# Substitutions in a minibinder against a streptococcal barstar-domain protein

The starting design was a 78-residue minibinder that laid its helices 1 and 5 against a mostly helical face of a barstar domain-containing protein from Streptococcus. All structures and binding effects here were computed, not measured.

Target sequence: MKNKIHYITKLELQDLLPFSGFVAIFDGKQIQNKEELFRFLEKTAGLPNANNWSSIMDWLTDLSWLKAEEYTFIFENYDGFLKDDLTSKDLFLEILEEDVLPWWESDVEKHVVGGKVKSFQVYIVENSKMEKNFMELP

Starting binder: QKEPFAFFRLLRRLKFSDPDAYNRILGSNKEIFKPLLAEHADDPELRRFFEKLESSDEPLTFDEVLQIRHALRKAARQ

Here is the predicted structure of the unmutated complex.
Amino acid sequence: MKNKIHYITKLELQDLLPFSGFVAIFDGKQIQNKEELFRFLEKTAGLPNANNWSSIMDWLTDLSWLKAEEYTFIFENYDGFLKDDLTSKDLFLEILEEDVLPWWESDVEKHVVGGKVKSFQVYIVENSKMEKNFMELP
Amino acid sequence: QKEPFAFFRLLRRLKFSDPDAYNRILGSNKEIFKPLLAEHADDPELRRFFEKLESSDEPLTFDEVLQIRHALRKAARQ
């Protein structure tokens, strides 16, 4: 399975349990701004420091301290996630999709001696059926 | 749209393969970003970064580069 961001329902998440390896659950009721996200990453994923987006990207492309063969990020209550900082919400998801996921899917074995490709999956759990954002388009 | 995102892909690759080149490009990034930002002067977010480049001798930080990438991708979706 390719590394990607999946938009799923709670029922679909239940069908995927249990996940192996490292799992982090980002609760949108608890993570409402950038500072809370950075503290969460330090506490839950063990990032040595989360001071700016550069450090977050560096650490999420390392993760060696977790000693895991695969990674899963699950976003629950997504409407509340970073609701006080929507620019950071979009940027964090862009960093995952454009930088972190491709790194673990292929780039790591090209640039790190002994580097191993690993599964890194992101699940965004929707509370109800999702309307496609056609109203933002036409 | 064809060249702005090639630059960001290059930066990502350099970070791991040639960190000294990466740091030099970040240290001198004004001349790289001015023309990109000038093309989007009607976008308030990108205009803010352009005004910062015009008013300061300091290079953009990598965080600012990521924010510019995000804003350019958002603008290009039209």
């Amino acid at each position: 399975m390719k590394n990607k961001i999946h938009y799923i329902t709670k029922l679909e998440l239940q069908d995927l349990l249990p996940f192996s390896g490292f799992v982090a659950i980002f609760d949108g009721k608890q993570i409402q701004n950038k500072e809370e996200l950075f503290r969460f990453l330090e506490k839950t994923a063990g990032l040595p420091n989360a001071n700016n987006w550069s450090s977050i990207m560096d650490w999420l492309t390392d993760l060696s301290w977790l000693k895991a063969e695969e990674y899963t990020f699950i976003f629950e209550n997504y409407d509340g996630f970073l609701k006080d900082d929507l620019t950071s919400k979009d940027l964090f998801l862009e960093i995952l999709e454009e930088d972190v996921l491709p790194w673990w899917e292929s780039d790591v074995e090209k640039h790190v001696v002994g580097g191993k490709v690993k599964s890194f999956q992101v699940y965004i759990v929707e509370n109800s059926k999702m309307e496609k954002n056609f109203m933002e388009l036409p | 749209q064809k060249e702005p995102f090639a630059f960001f892909r290059l930066l990502r690759r350099l970070k791991f393969s040639d960190p000294d080149a990466y740091n030099r490009i970040l240290g001198s990034n004004k001349e790289i970003f001015k023309p990109l930002l000038a093309e989007h002067a009607d976008d308030p977010e990108l205009r803010r970064f352009f005004e910062k480049l015009e008013s300061s001798d300091e290079p953009l930080t990598f965080d600012e580069v990521l924010q510019i990438r995000h804003a350019l991708r958002k603008a290009a979706r039209q």

On binder helix 5, Phe62 and Leu66 covered the target's Met57, Asp63 hydrogen-bonded to its backbone, and Arg69, His70 and Arg73 met an acidic patch around Glu94. Helix 1 added salt bridges and set Phe16 against the target's Trp103. Each step modified the baseline, meaning the best design so far.

## Step 1: R13F and Q67E

The R13F/Q67E variant was predicted to leave the binder better able to bind, and it became the baseline. On helix 1, Arg13 had only grazed the target's His111, whereas Phe13 rested against it, plausibly because flat rings fit well together. Position 67, on helix 5, skimmed the target's Leu91 either way. Neither substitution was tested alone.

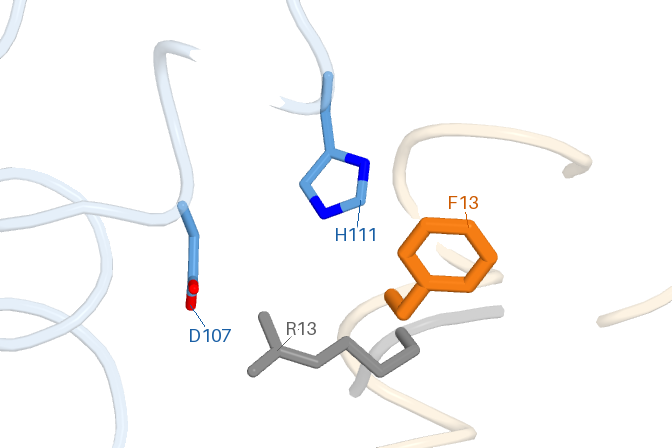
R13F near the target's Asp107 and His111, with the old side chain gray, the new one orange and target residues blue. Here and below, any dashes link polar atoms that lie close in one sampled model; only those that persist from model to model count as bonds in the text.

## Step 2: R12V and R69Q

With R12V and R69Q, predicted recognition of the target was far poorer. Arg12 had formed a salt bridge with the target's Asp107, and Arg69 with Glu94 and Asp99. The variant could not be placed reliably, perhaps because both helices had lost a positive charge facing an acidic surface.

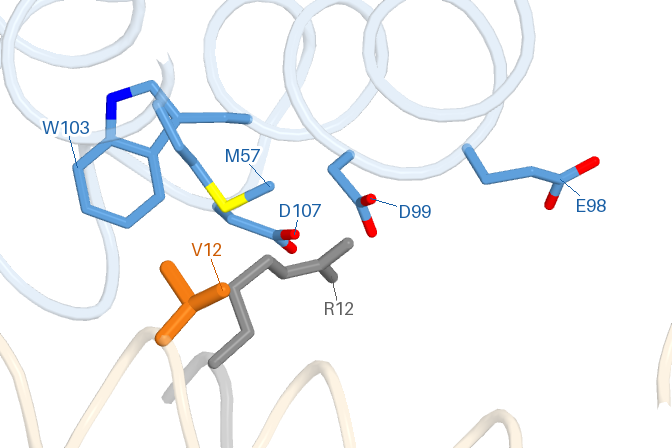
R12V with the target's Glu98, Asp99 and Asp107.

## Step 3: R12V, K15R, F16R and S17T

Together, R12V, K15R, F16R and S17T appeared strongly favorable to modelled binding, and all were carried forward. Along helix 1, Val12 gave up the arginine's polar contacts and brushed the target's Met57. Arg15 kept the salt bridge to Asp58 and added a hydrogen bond to Ser54. Arg16 lay against Trp103, as phenylalanine had, but its polar tip also hydrogen-bonded to Thr61. Thr17 made no lasting contact.

Credit could not be divided, but tolerance of R12V here cast suspicion on R69Q in step 2.

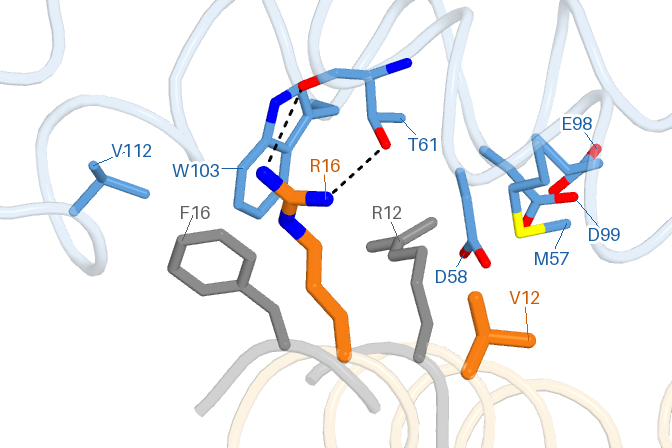
F16R and R12V with the target's Met57, Thr61 and Trp103.

## Step 4: F50K

In this binder, F50K did not appreciably alter predicted binding, so it was not kept. Position 50, on helix 4, had no stable contact with the target as either phenylalanine or lysine.

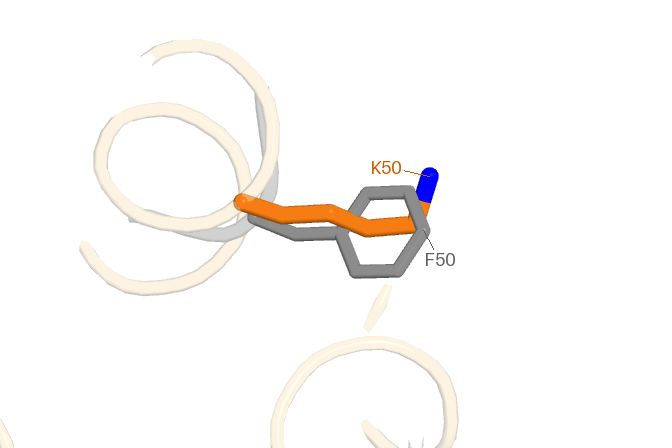
F50K, with no target residue close enough to draw.

## Step 5: L10R

L10R was expected to make the binder better able to bind, and it joined the baseline. Neither residue at this helix 1 position engaged the target directly. Elsewhere, the binder's Arg9 and Arg73 gained salt bridges to Glu98 and Glu97 respectively, and Phe13 settled against Asp107. The benefit may have been indirect, through a small shift in pose or added attraction to an acidic target.

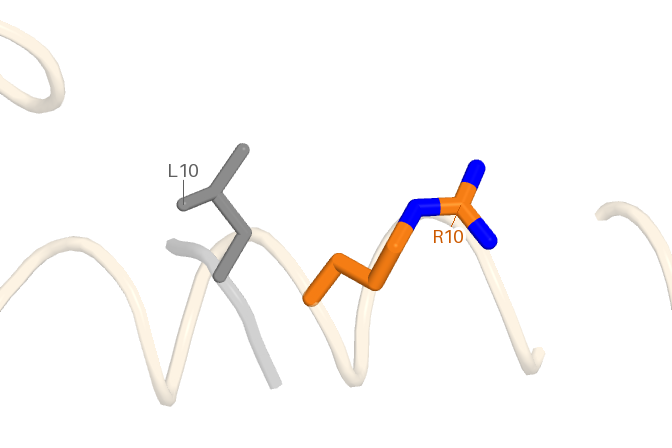
L10R, with no target residue near enough to show.

## Step 6: V12Y, F13H, R15H and L66N

In the variant with V12Y, F13H, R15H and L66N, computed recognition was much poorer. In the baseline, Val12 and Leu66 had covered the target's Met57, Phe13 had met Asp107, and Arg15 had paired with Asp58. No dependable pose emerged. Polar asparagine on a greasy patch, a bulky tyrosine or the lost charge could each have contributed.

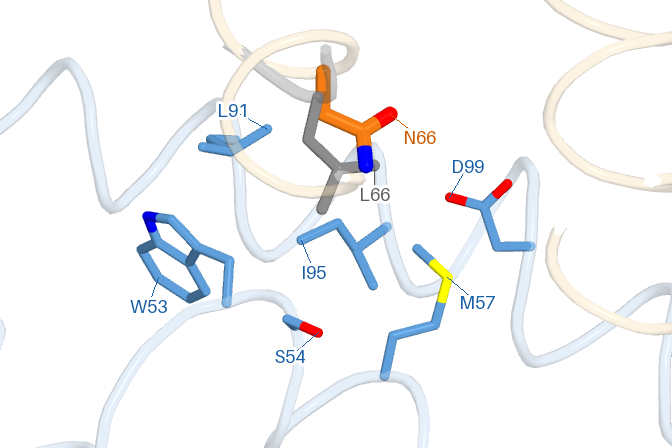
L66N laid onto the earlier design's pose, near the target's Trp53 and Met57.

## Step 7: L66I

Placed in the baseline, L66I was predicted to be strongly unfavorable to binding. Leu66 had nestled against the target's Trp53 and Met57. Ile66 kept Met57 and reached Ile95 but lost Trp53, while the binder's Arg73 lost contacts with Glu94 and Glu97. Both residues are hydrophobic and equal in size, so shape probably mattered: isoleucine branches closer to the backbone.

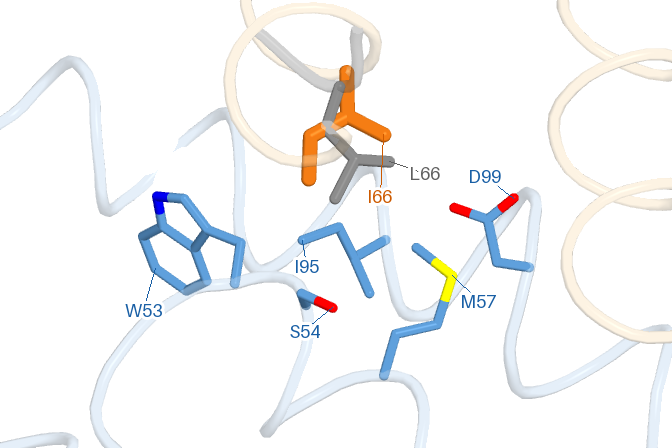
L66I with the target's Trp53, Met57 and Ile95.

## Step 8: V12M and R16F

V12M with R16F sharply reduced predicted binding. Met12 lost valine's contact with the target's Met57 and only grazed Asp99. The restored Phe16 still met Trp103 but no longer Thr61. The binder's Arg9 also switched from Glu98 to Asp107, displacing or replacing the contact Phe13 had made there, which suggested that helix 1 sat differently.

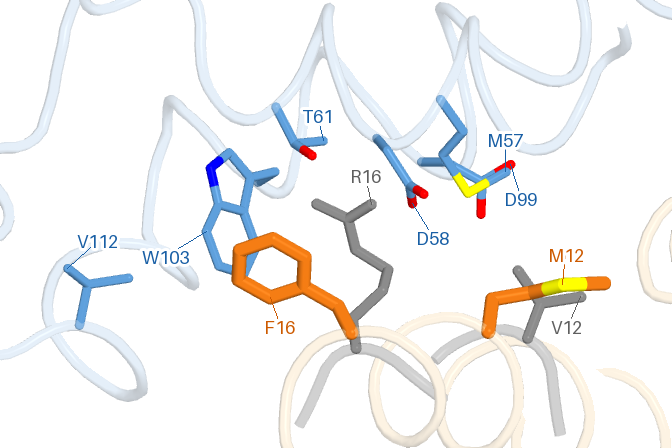
R16F and V12M with the target's Met57, Thr61 and Trp103.

## Step 9: F5L, R15E, T17V and H70Q

The variant carrying F5L, R15E, T17V and H70Q was modelled as less able to bind. Glu15 put a negative charge beside the target's Asp58, turning a salt bridge into a likely repulsion. Gln70 kept Leu91 and hydrogen-bonded to Thr87's backbone, but lost histidine's contacts with Asp90 and Glu94. On helix 1, Leu5 lost a faint touch on Glu94, and Val17 met His111 as threonine by then did. The charge reversal was a plausible, unproven cause.

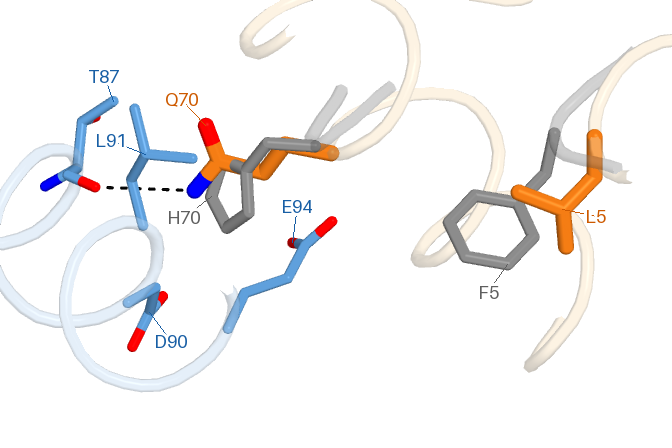
H70Q and F5L with the target's Thr87, Asp90, Leu91 and Glu94.

## Step 10: N23Q

With N23Q, predicted recognition was essentially intact, and the baseline stayed unchanged. This swap lengthened an amide side chain on helix 2, which did not engage the target before or after.

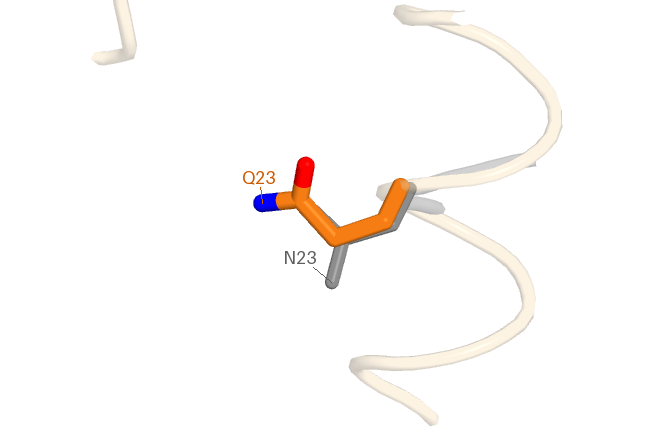
N23Q, with no target residue within drawing range.

## Step 11: F62Y and R69N

F62Y and R69N together seemed highly unfavorable to computed binding. Phe62 had lain against the target's Ser54 and Met57, and Arg69 had bridged Glu94 and Asp99. The variant's placement was uncertain. As in step 2, a neutral amide replaced Arg69 and could not form those salt bridges, though tyrosine's added hydroxyl may also have fitted badly.

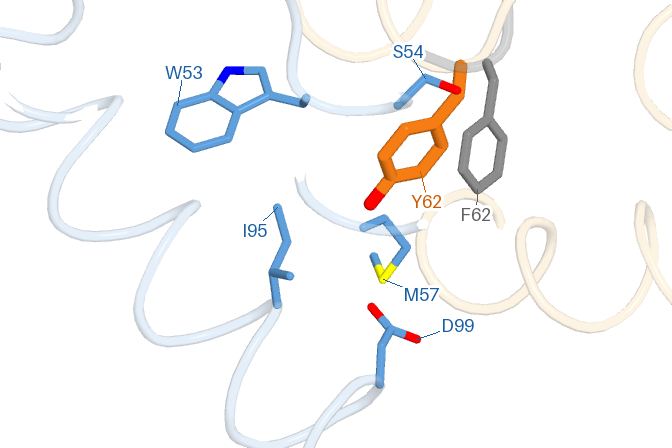
F62Y with the target's Trp53, Ser54 and Met57.

## Step 12: R9Q, R16L, F62S and H70D

Combining R9Q, R16L, F62S and H70D greatly reduced expected binding. The original residues had met the target's Glu98, Trp103, Met57 and Glu94, respectively, among others. With no trustworthy pose, the likely reasons were general ones: lost positive charges, lost hydrophobic bulk and an aspartate introduced beside target acids.

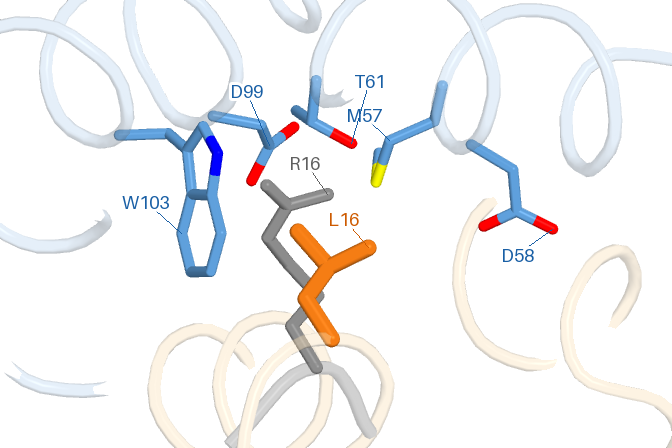
R16L laid onto the earlier design's pose, near the target's Thr61 and Trp103.

## Step 13: F5R, R9K, R16Y and H70T

F5R, R9K, R16Y and H70T were predicted to leave the binder less able to bind. Arg5 took over the salt bridge to the target's Glu98, which Lys9 barely reached. Tyr16 left Thr61 and Trp103 for Met57 and Asp58, while Thr70 preserved much of histidine's contact, including hydrogen bonding to Glu94. The new contacts apparently did not make up for those lost.

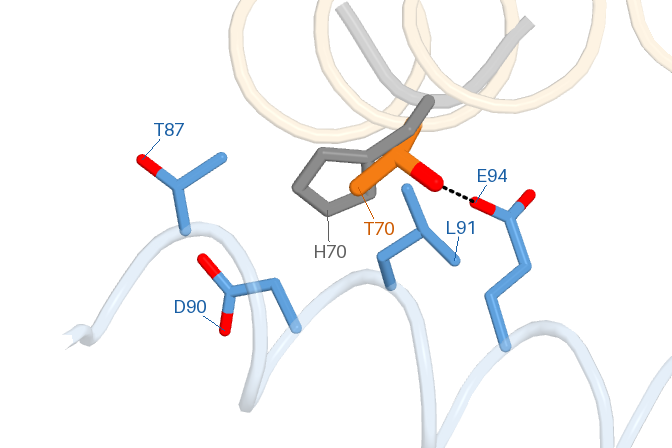
H70T with the target's Asp90, Leu91 and Glu94.

## Step 14: R9K and E67Q

In the R9K/E67Q variant, modelled recognition was poorer. Lys9 retained arginine's salt bridge to the target's Glu98, and position 67 lost only a glancing touch on Trp53. These small contact changes did not explain the decline.

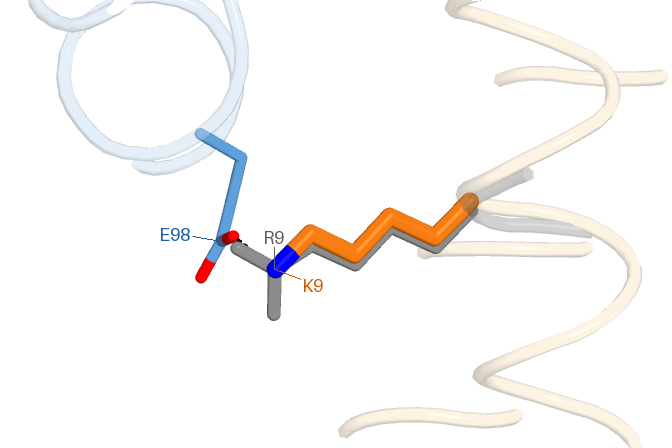
R9K with the target's Glu98.

## Step 15: R16Y and D63N

R16Y plus D63N was predicted to be very unfavorable to binding. Tyr16 again traded the target's Thr61 and Trp103 for Met57 and Asp58. Asp63 had touched Asn52 and hydrogen-bonded to the backbone of Trp53 and Ser54, whereas Asn63 held only Trp53. A carboxylate suits the exposed backbone NH groups at the start of a helix, so its loss may have compounded the change at position 16.

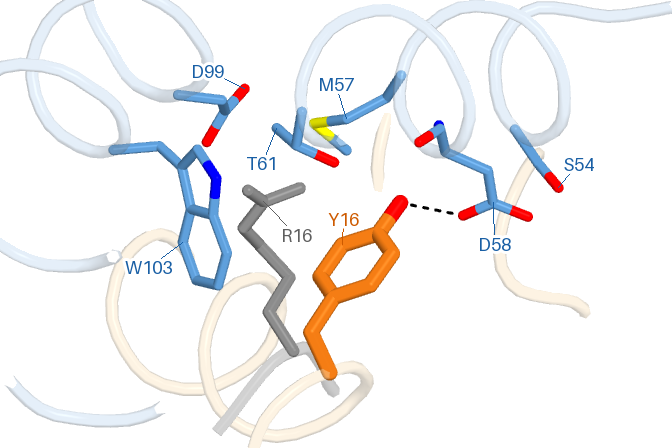
R16Y with the target's Met57, Asp58, Thr61 and Trp103.

## Step 16: F5L and R77K

F5L with R77K boosted predicted binding, and both were kept. Leu5 gave up phenylalanine's faint contact with the target's Glu94, and position 77, on helix 5, had no lasting contact either way. The contacts left this gain unexplained.

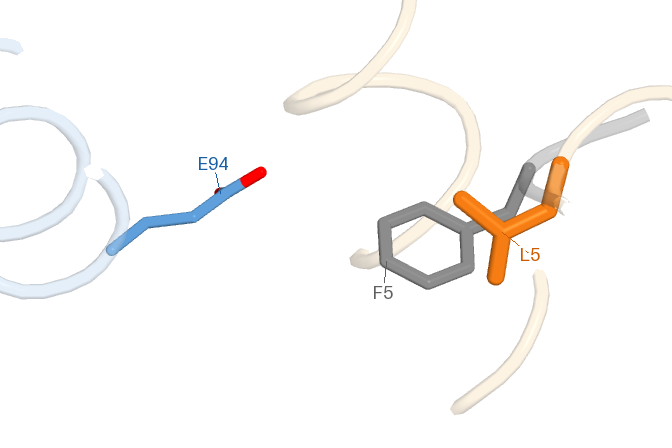
F5L with the target's Glu94.

## What the target wanted from a binder

The step 16 design was the best overall, with a confidently modelled interface and far better predicted binding than the start. It carried F5L, L10R, R12V, R13F, K15R, F16R, S17T, Q67E and R77K.

Final binder: QKEPLAFFRRLVFLRRTDPDAYNRILGSNKEIFKPLLAEHADDPELRRFFEKLESSDEPLTFDEVLEIRHALRKAAKQ

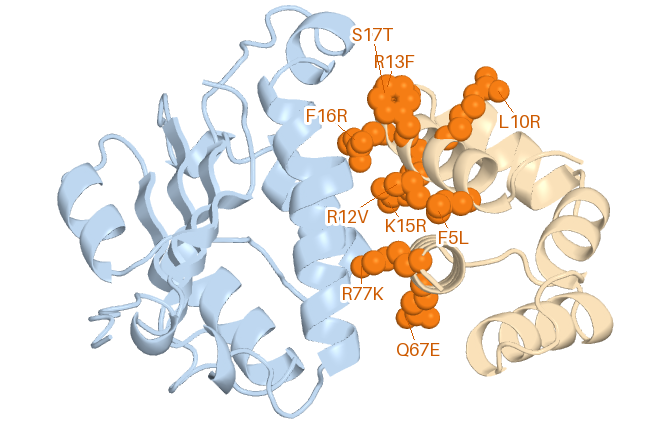
The final complex, target pale blue and binder pale orange, with side chains that differ from the start as orange spheres.

The predictions favored well-fitted hydrophobic residues around the target's Met57: Val12, Phe62 and especially Leu66, which also reached Trp53. Beside them, the binder's Asp63 accepted backbone hydrogen bonds. They also favored positive charges facing the target's acids, with Arg15 at Asp58 and Arg9, Arg69 and Arg73 along the stretch from Glu94 to Asp99. The binder's His70 hydrogen-bonded to Glu94, its long Arg16 spanned Thr61 and Trp103, and Phe13 and Thr17 covered His111.

The clearest thing to avoid was isoleucine at binder position 66. On weaker evidence from combined substitutions, the predictions also disfavored neutral amides at 63 or 69, acids at 15 or 70, aromatic rings at 16 and lysine at 9.